Student: What surface does this antibody Fv cover on its target, the surface antigen BspA-like protein from Brachyspira?

Target: MEGISALTTVLLPPIQQITAGFFKDCTSLVNVKIPSSIIKINDNSFENCTSLKNIEYLGTSPNALTASPFTSVSPTDLYLPNAASNPNDNRWDNFLGVSWTSIHYGNSITY

Starting design: VH: QVQLVESGAEVKKPGSSVKVSCKASGGNLLRYIISWVRQAPGRGLEWMGRFNAGNGKTNYAQNFPGRVTITADKSTSTVYMELRSLTSDDTAVYYCAREGHGLAFGVWGQGTMVTVSS VL: AIRMTQSPSTLSASVGDRVTITCRASQTIEDDLAWYQQKPGKAPKLLIYDATNLQSGVPSRFSGSGSGTEFTLTISSLQPDDFATYYCQQFLFSGQYTFGQGTRLEIK

Predicted starting complex, target first:
Amino acid sequence: MEGISALTTVLLPPIQQITAGFFKDCTSLVNVKIPSSIIKINDNSFENCTSLKNIEYLGTSPNALTASPFTSVSPTDLYLPNAASNPNDNRWDNFLGVSWTSIHYGNSITY
Amino acid sequence: QVQLVESGAEVKKPGSSVKVSCKASGGNLLRYIISWVRQAPGRGLEWMGRFNAGNGKTNYAQNFPGRVTITADKSTSTVYMELRSLTSDDTAVYYCAREGHGLAFGVWGQGTMVTVSS
Amino acid sequence: AIRMTQSPSTLSASVGDRVTITCRASQTIEDDLAWYQQKPGKAPKLLIYDATNLQSGVPSRFSGSGSGTEFTLTISSLQPDDFATYYCQQFLFSGQYTFGQGTRLEIK
């Protein structure tokens, strides 16, 4: 997937990890859907994904995946179709090491 | 490695306020969630509040009703904590900390000593 | 607010000892618990997040266990660098972080 400039949306199959450089230089990539099966994302997986904005995660717990893959990019919108808002629980606020501008509980990315 | 750098020690009179700053040594602190924690001499850790730069929301500890304000300056990538109506019980070291995995505080400032005395 | 109670308050031990520190929550916090080490004059250092996960760069002699209301920090073979104060912490209800009162680990 590295360097594919026309790729805008990725719907990952039920794999367990995203390896180093997997999406490196995907400069048009905007949307990524992450299955609940993912347990590891390499810090360099999204290097130079300068258009990255929307992350959808199919898991139900922010503690199921402890990764910080967005060290060089700043997505803003987190979609959690299988999670509900809880004003007494801030655990999604820092999911994947990003302070999200918007968290869309119970919603999927609209394509 | 990112380090958090706080403003220098302060001596304050009762009834005044103090404003402590926090910056990252590299990168943009405002892409993270920042908490403030204090520790009086010989005492334990006490959370004061958090600021989420992503959405602009704040949460304040119930133990400081109306006394704490956390703000940020985007142009300087600086987070500030202001504590008002100081008493001698507010003499403490004040830390900023960056939230990481599990909302745990993975990166801390060096601490700012604030002494409140007449 | 959730109260976090640590035991013991002070612990004396020798280099090489196995040390256990307990933290108890007044109600369930699932696995939402962190452990910190603090030496005099220094900022706290994160050891464990989410009850059992070792922070990067922390020696493997440290481990965490527990869930719900009772949590344990274990040091399998105490080193000279480990004499410090230890704090547990939770963040679950109303966005209120709560620290335990601390456990001071002293050289025997």
């Amino acid at each position: 997937m590295e360097g594919i400039s026309a790729l805008t949306t990725v719907l990952l199959p039920p794999i367990q990890q995203i390896t180093a450089g997997f999406f490196k230089d995907c400069t048009s990539l905007v949307n990524v859907k992450i299955p609940s099966s993912i347990i590891k994302i390499n810090d360099n997986s999204f290097e130079n994904c300068t258009s990255l904005k929307n992350i959808e995660y199919l898991g139900t717990s922010p503690n199921a995946l402890t990764a910080s893959p967005f060290t060089s990019v700043s997505p803003t919108d987190l979609y959690l179709p299988n999670a509900a808002s809880n004003p007494n629980d801030n655990r999604w606020d820092n999911f994947l090491g990003v302070s999200w501008t918007s968290i869309h509980y119970g919603n999927s990315i609209t394509y | 490695q990112v380090q958090l750098v706080e403003s220098g020690a302060e001596v304050k009179k009762p009834g005044s306020s103090v404003k402590v700053s926090c910056k990252a040594s590299g990168g943009n602190l405002l892409r993270y969630i920042i908490s403030w924690v204090r520790q009086a001499p010989g005492r334990g850790l006490e959370w004061m509040g958090r600021f989420n730069a992503g959405n602009g929301k704040t949460n304040y500890a119930q133990n400081f009703p109306g006394r704490v304000t956390i703000t940020a300056d985007k142009s300087t990538s600086t987070v500030y904590m202001e504590l008002r109506s100081l008493t001698s019980d507010d003499t403490a070291v004040y830390y900023c900390a960056r939230e990481g995995h599990g909302l745990a505080f993975g990166v801390w400032g060096q601490g700012t000593m604030v002494t409140v005395s007449s | 607010a959730i109260r976090m109670t640590q035991s013991p308050s002070t612990l004396s031990a020798s280099v090489g000892d196995r040390v256990t520190i307990t933290c108890r929550a007044s109600q369930t916090i699932e696995d939402d618990l962190a452990w910190y080490q603090q030496k005099p004059g220094k900022a706290p250092k994160l050891l464990i997040y989410d009850a059992t996960n070792l922070q990067s760069g922390v020696p493997s002699r440290f481990s965490g266990s527990g869930s719900g209301t009772e949590f344990t920090l274990t040091i399998s073979s105490l080193q000279p660098d480990d004499f410090a104060t230890y704090y547990c912490q939770q963040f679950l209800f109303s966005g209120q972080y709560t620290f335990g009162q601390g456990t001071r680990l002293e050289i025997k």

Tutor: A largely polar patch of loops, with Pro62 and Asn63 in a helix. Target residues carry no prefix; H: and L: mark the antibody's heavy and light chains, each numbered sequentially. All structures and binding effects here are computed, not measured.

Student: Is H:Gly54 to Leu, in CDR-H2, a neutral change?

Tutor: No, it's predicted to be highly detrimental. The glycine's backbone hydrogen-bonds to Thr101, and leucine may crowd that approach, but this mutant yields no reliable pose to inspect.

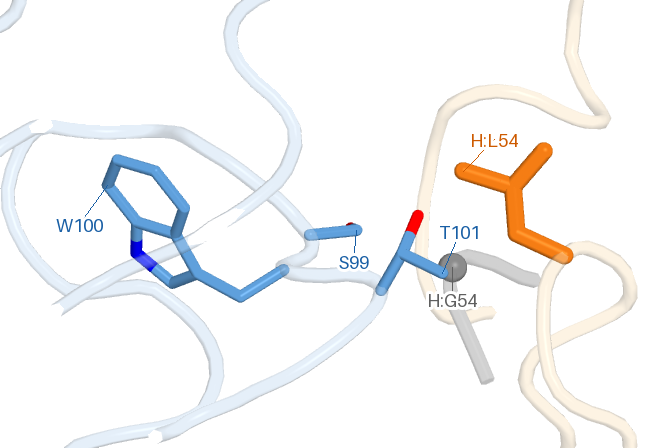
H:Gly54 to Leu near Ser99, Trp100 and Thr101, with the old side chain gray, the new orange and the target blue. Dashes in these pictures mark polar contacts in a single prediction; a bond that most other predictions lack is treated as absent in the text.

Student: H:Arg31 to Ile with H:Ile33 to Val, in CDR-H1: good idea or bad?

Tutor: Bad; predicted binding plummets. H:Arg31 hydrogen-bonds to the backbone of Phe70, Thr71 and Val73, which isoleucine's side chain cannot do, and H:Ile33 rests against Asp93 and Asn94. The mutant's placement is uncertain, and neither edit can be singled out.

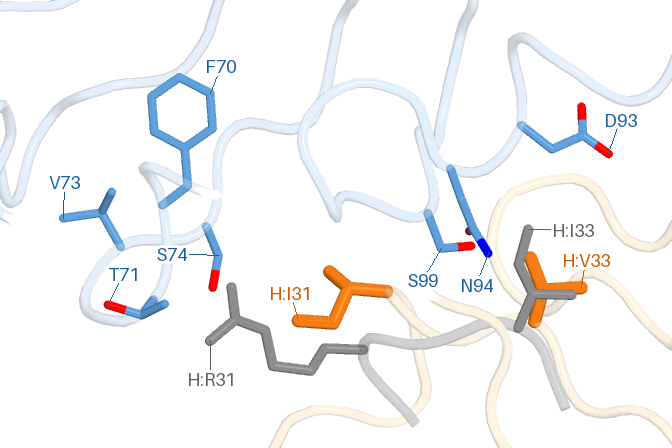
H:Arg31 to Ile and H:Ile33 to Val, with Phe70, Thr71, Val73, Asp93 and Asn94.

Student: Does L:Asp32 to Trp, in CDR-L1, increase binding, decrease it or leave it unchanged?

Tutor: It increases predicted binding. Aspartate only grazes Arg91, whereas tryptophan lies against Pro62, Asn63 and Arg91, probably filling space with its broad ring. L:Asp50 also gains a hydrogen bond to Asn63. This becomes the working design.

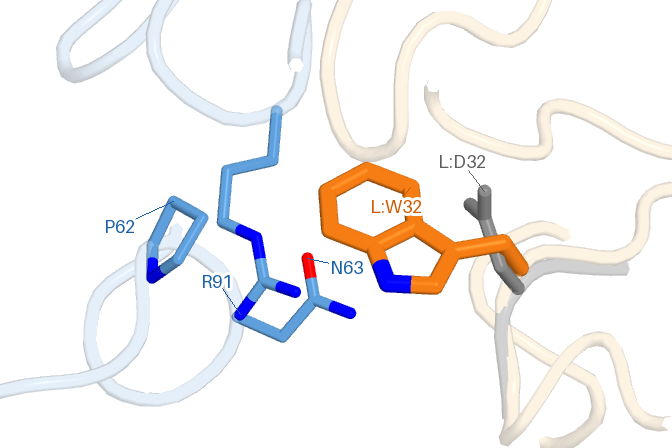
L:Asp32 to Trp beside Pro62, Asn63 and Arg91.

Student: Would a mutant combining L:Trp32 to Glu with L:Phe93 to Tyr, in CDR-L3, beat it?

Tutor: Probably not; it's predicted to fall short. Glutamate hydrogen-bonds to Asn63 and forms a salt bridge with Arg91, but leaves Pro62. Either ring at L:93 only brushes Asn88, while L:Ser94 loses its backbone bond there. Losing tryptophan is a plausible cause, though the edits come together.

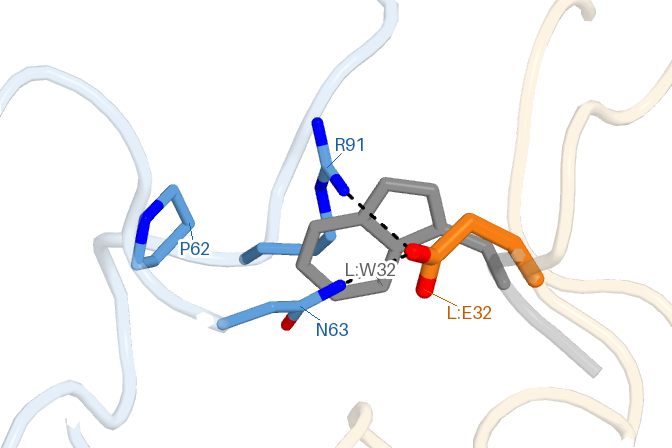
L:Trp32 to Glu near Pro62, Asn63 and Arg91.

Student: Is H:Glu99 to Ser, in CDR-H3, neutral?

Tutor: Yes, roughly neutral in the prediction. Both residues scarcely reach Asn94, so the charge seems dispensable. The working design keeps glutamate.

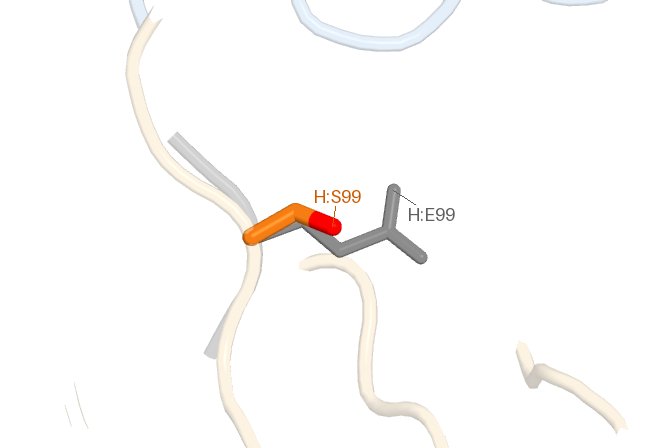
H:Glu99 to Ser, with no target residue close enough to draw.

Student: H:Tyr32 to Phe in CDR-H1, plus L:Phe93 to Val: good idea or bad?

Tutor: Good; predicted affinity rises. H:32 goes from skimming Ser99 to hydrogen-bonding it through the backbone, as H:Leu30 now does too. L:93 stays marginal to Asn88. CDR-H1 may settle better, but the credit can't be divided. Both edits are kept.

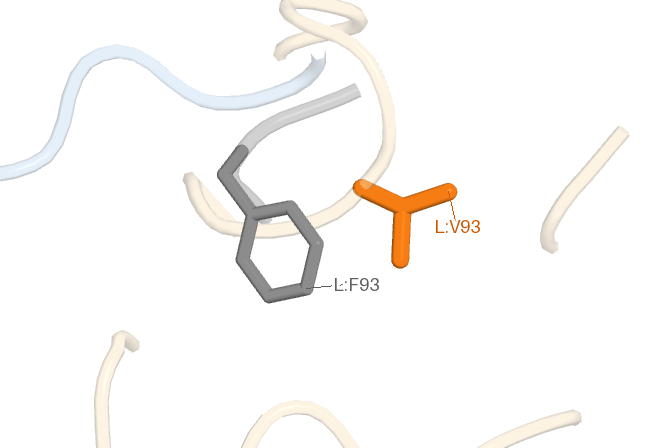
L:Phe93 to Val, with the old binder overlaid on the new pose and no target residue close enough to draw.

Student: How would you classify binding after H:Arg31 to Tyr alone?

Tutor: Decreased, by prediction. Tyrosine keeps the backbone bond to Ser99 and leans on Ser74, but loses the bonds to Phe70, Thr71 and Val73. Their backbone carbonyls likely favor arginine's several hydrogen-bond donors.

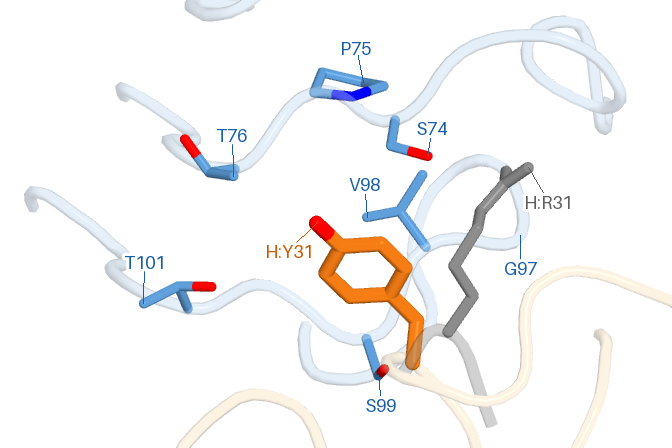
H:Arg31 to Tyr near Ser74, Gly97 and Ser99.

Student: Would H:Asn55 to Asp, in CDR-H2, beat the working design?

Tutor: Probably not; they're predicted to be about even. Both residues sit at the fringe of Trp100 and Thr101, where the charge apparently matters little. Asparagine stays.

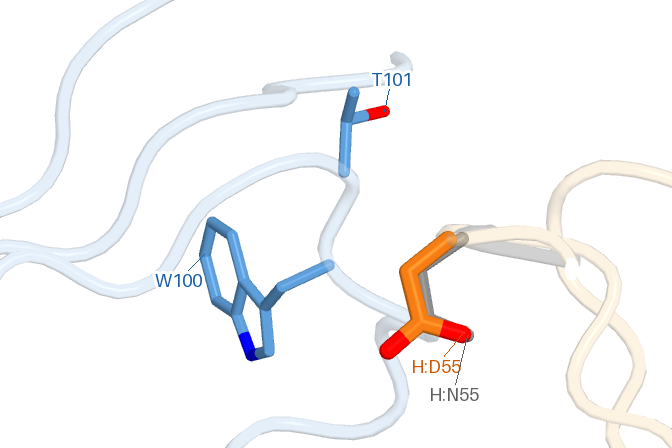
H:Asn55 to Asp beside Trp100 and Thr101.

Student: Is L:Ser94 to Val, in CDR-L3, neutral?

Tutor: No, it's predicted to be detrimental. Serine's backbone hydrogen-bonds to that of Asn88; valine loses this and presses against Asn88 and Asn90 instead. Its branched side chain may shift the loop out of bonding position.

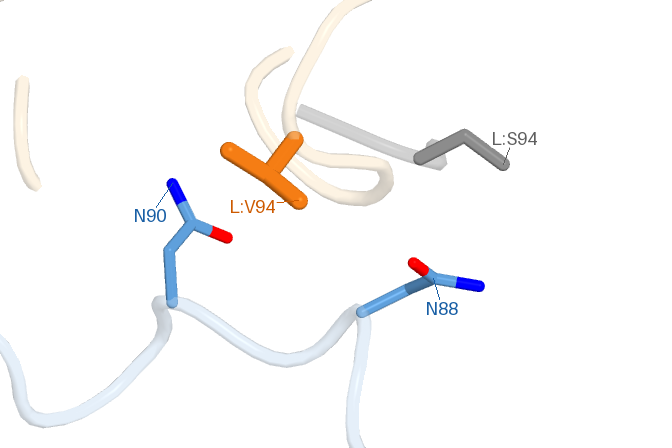
L:Ser94 to Val beside Asn88 and Asn90.

Student: L:Asp50 to Thr, in CDR-L2: good idea or bad?

Tutor: Good; computed affinity rises, and threonine joins the working design. It still sits against Asn63 but lacks aspartate's hydrogen bond, so the contacts don't explain the gain. Perhaps a neutral group costs less to shield from water.

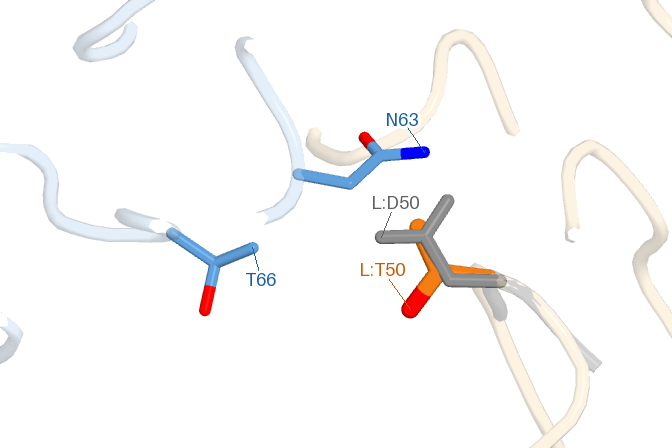
L:Asp50 to Thr near Asn63 and Thr66.

Student: Classify binding after H:Arg50 to Tyr, in CDR-H2.

Tutor: Greatly decreased, in the prediction. Arginine lies against Asn90 and forms a salt bridge with Asp93. Tyrosine offers only a hydrogen bond to Asn90, and H:His101 and L:Tyr49 stop packing against Thr66. The charge pair probably anchors the pose.

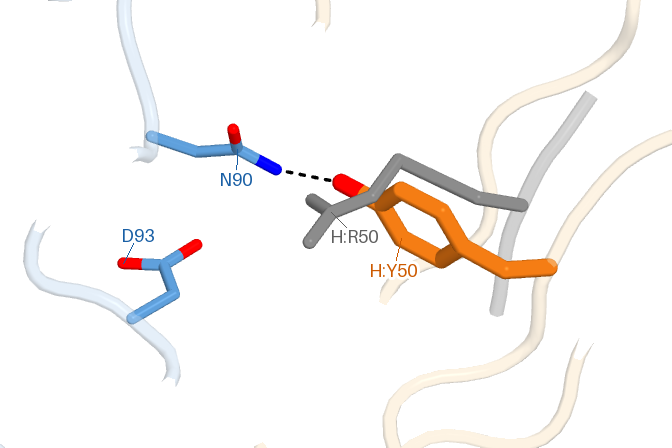
H:Arg50 to Tyr with Asn90 and Asp93.

Student: Would H:His101 to Asp with L:Tyr97 to Leu, one in each CDR3, beat the working design?

Tutor: Probably not; it's predicted to fall far short. Histidine fits against Thr66 and Ala67, hydrogen-bonding to Ser68 and the Thr66 backbone; aspartate hardly reaches Ser68 and Asn94. Leucine, lacking a hydroxyl, loses tyrosine's bond to Asn90. Either loss could be responsible.

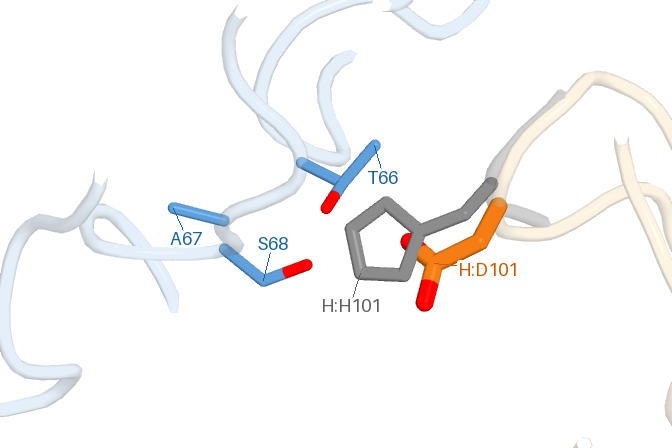
H:His101 to Asp near Thr66, Ala67 and Ser68.

Student: Is H:Gly54 to Tyr with L:Leu92 to Tyr, in CDR-L3, neutral?

Tutor: No, it's predicted to be very detrimental. H:Tyr54 covers Ser99, Trp100 and Thr101 but loses the backbone bond to Thr101, and H:Leu30 and H:Ile33 lose contacts with Ser99. L:92 trades Asp89 for packing and a backbone bond with Arg91. Bulk at H:54 may displace CDR-H1, though this pair can't establish that.

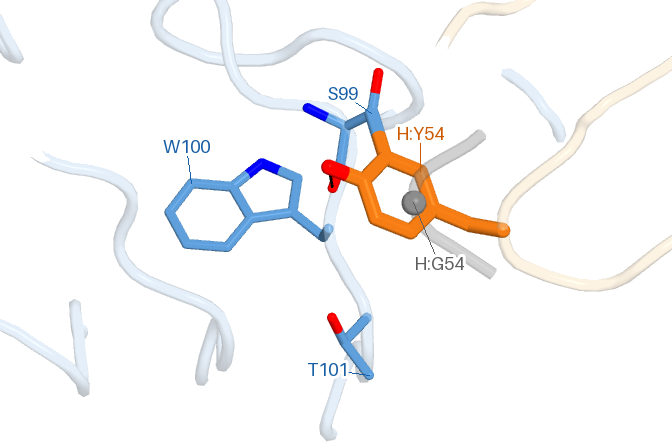
H:Gly54 to Tyr beside Ser99, Trp100 and Thr101.

Student: L:Trp32 to Asp on its own: good idea or bad?

Tutor: Bad; predicted binding drops. Aspartate now forms a salt bridge with Arg91 and a hydrogen bond to Asn63, but gives up Pro62, and CDR-L3 loses contacts with Asn88 and Asp89. Here, broad packing seems worth more than pairing charges.

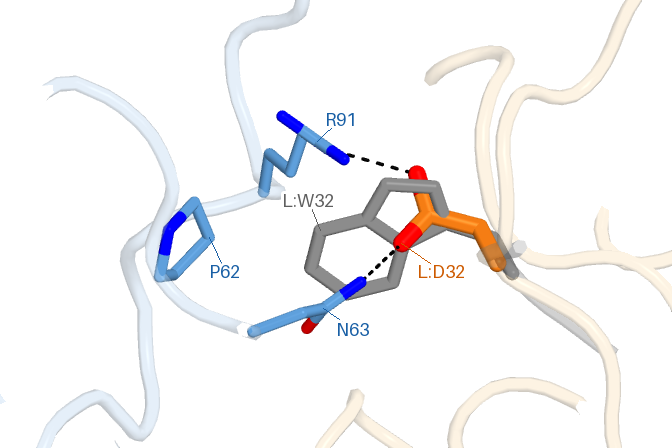
L:Trp32 to Asp with Pro62, Asn63 and Arg91.

Student: Classify binding after H:Gly54 to Leu, this time in the current working design.

Tutor: Decreased, by prediction, though less severely than before. Leucine touches Ser99 but forfeits the Thr101 bond, and H:Leu30 and H:Ile33 lose Ser99 contacts, as with tyrosine. New hydrogen bonds elsewhere don't compensate. The position seems to need glycine's small size or backbone flexibility.

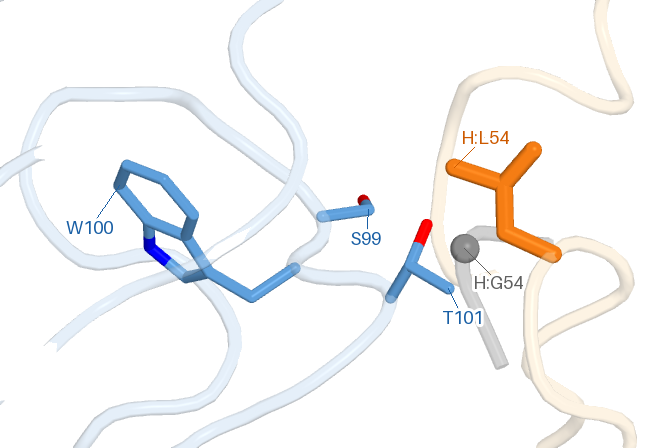
H:Gly54 to Leu near Ser99, Trp100 and Thr101.

Student: Which design comes out best?

Tutor: The one carrying H:Tyr32 to Phe, L:Asp32 to Trp, L:Asp50 to Thr and L:Phe93 to Val. It's predicted to bind far better than the start, with a confidently modelled interface.

Final design: VH: QVQLVESGAEVKKPGSSVKVSCKASGGNLLRFIISWVRQAPGRGLEWMGRFNAGNGKTNYAQNFPGRVTITADKSTSTVYMELRSLTSDDTAVYYCAREGHGLAFGVWGQGTMVTVSS VL: AIRMTQSPSTLSASVGDRVTITCRASQTIEDWLAWYQQKPGKAPKLLIYTATNLQSGVPSRFSGSGSGTEFTLTISSLQPDDFATYYCQQFLVSGQYTFGQGTRLEIK

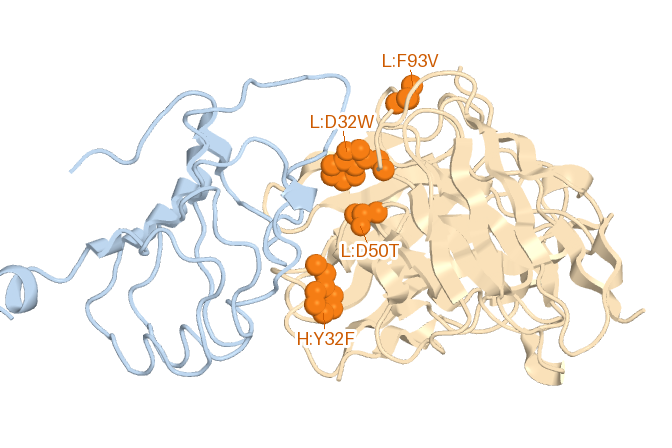
The final complex, with the target pale blue, the binder pale orange and the changed side chains as orange spheres.

Student: So what does this target want from a binder?

Tutor: The predictions favor arginine at H:31 for the backbone around Phe70 and Val73, arginine at H:50 for Asp93, and tryptophan's broad ring at L:32 across Pro62, Asn63 and Arg91. They prefer threonine to aspartate at L:50, and small residues where the backbone bonds: H:Gly54 to Thr101 and L:Ser94 to Asn88.

Paired edits lend more tentative support to adopting H:Phe32 with L:Val93 and keeping H:His101 and L:Tyr97, while H:55 and H:99 tolerate the swaps tried. The predictions argue against bulk at H:54, valine at L:94, acids at L:32, and trading either arginine for tyrosine.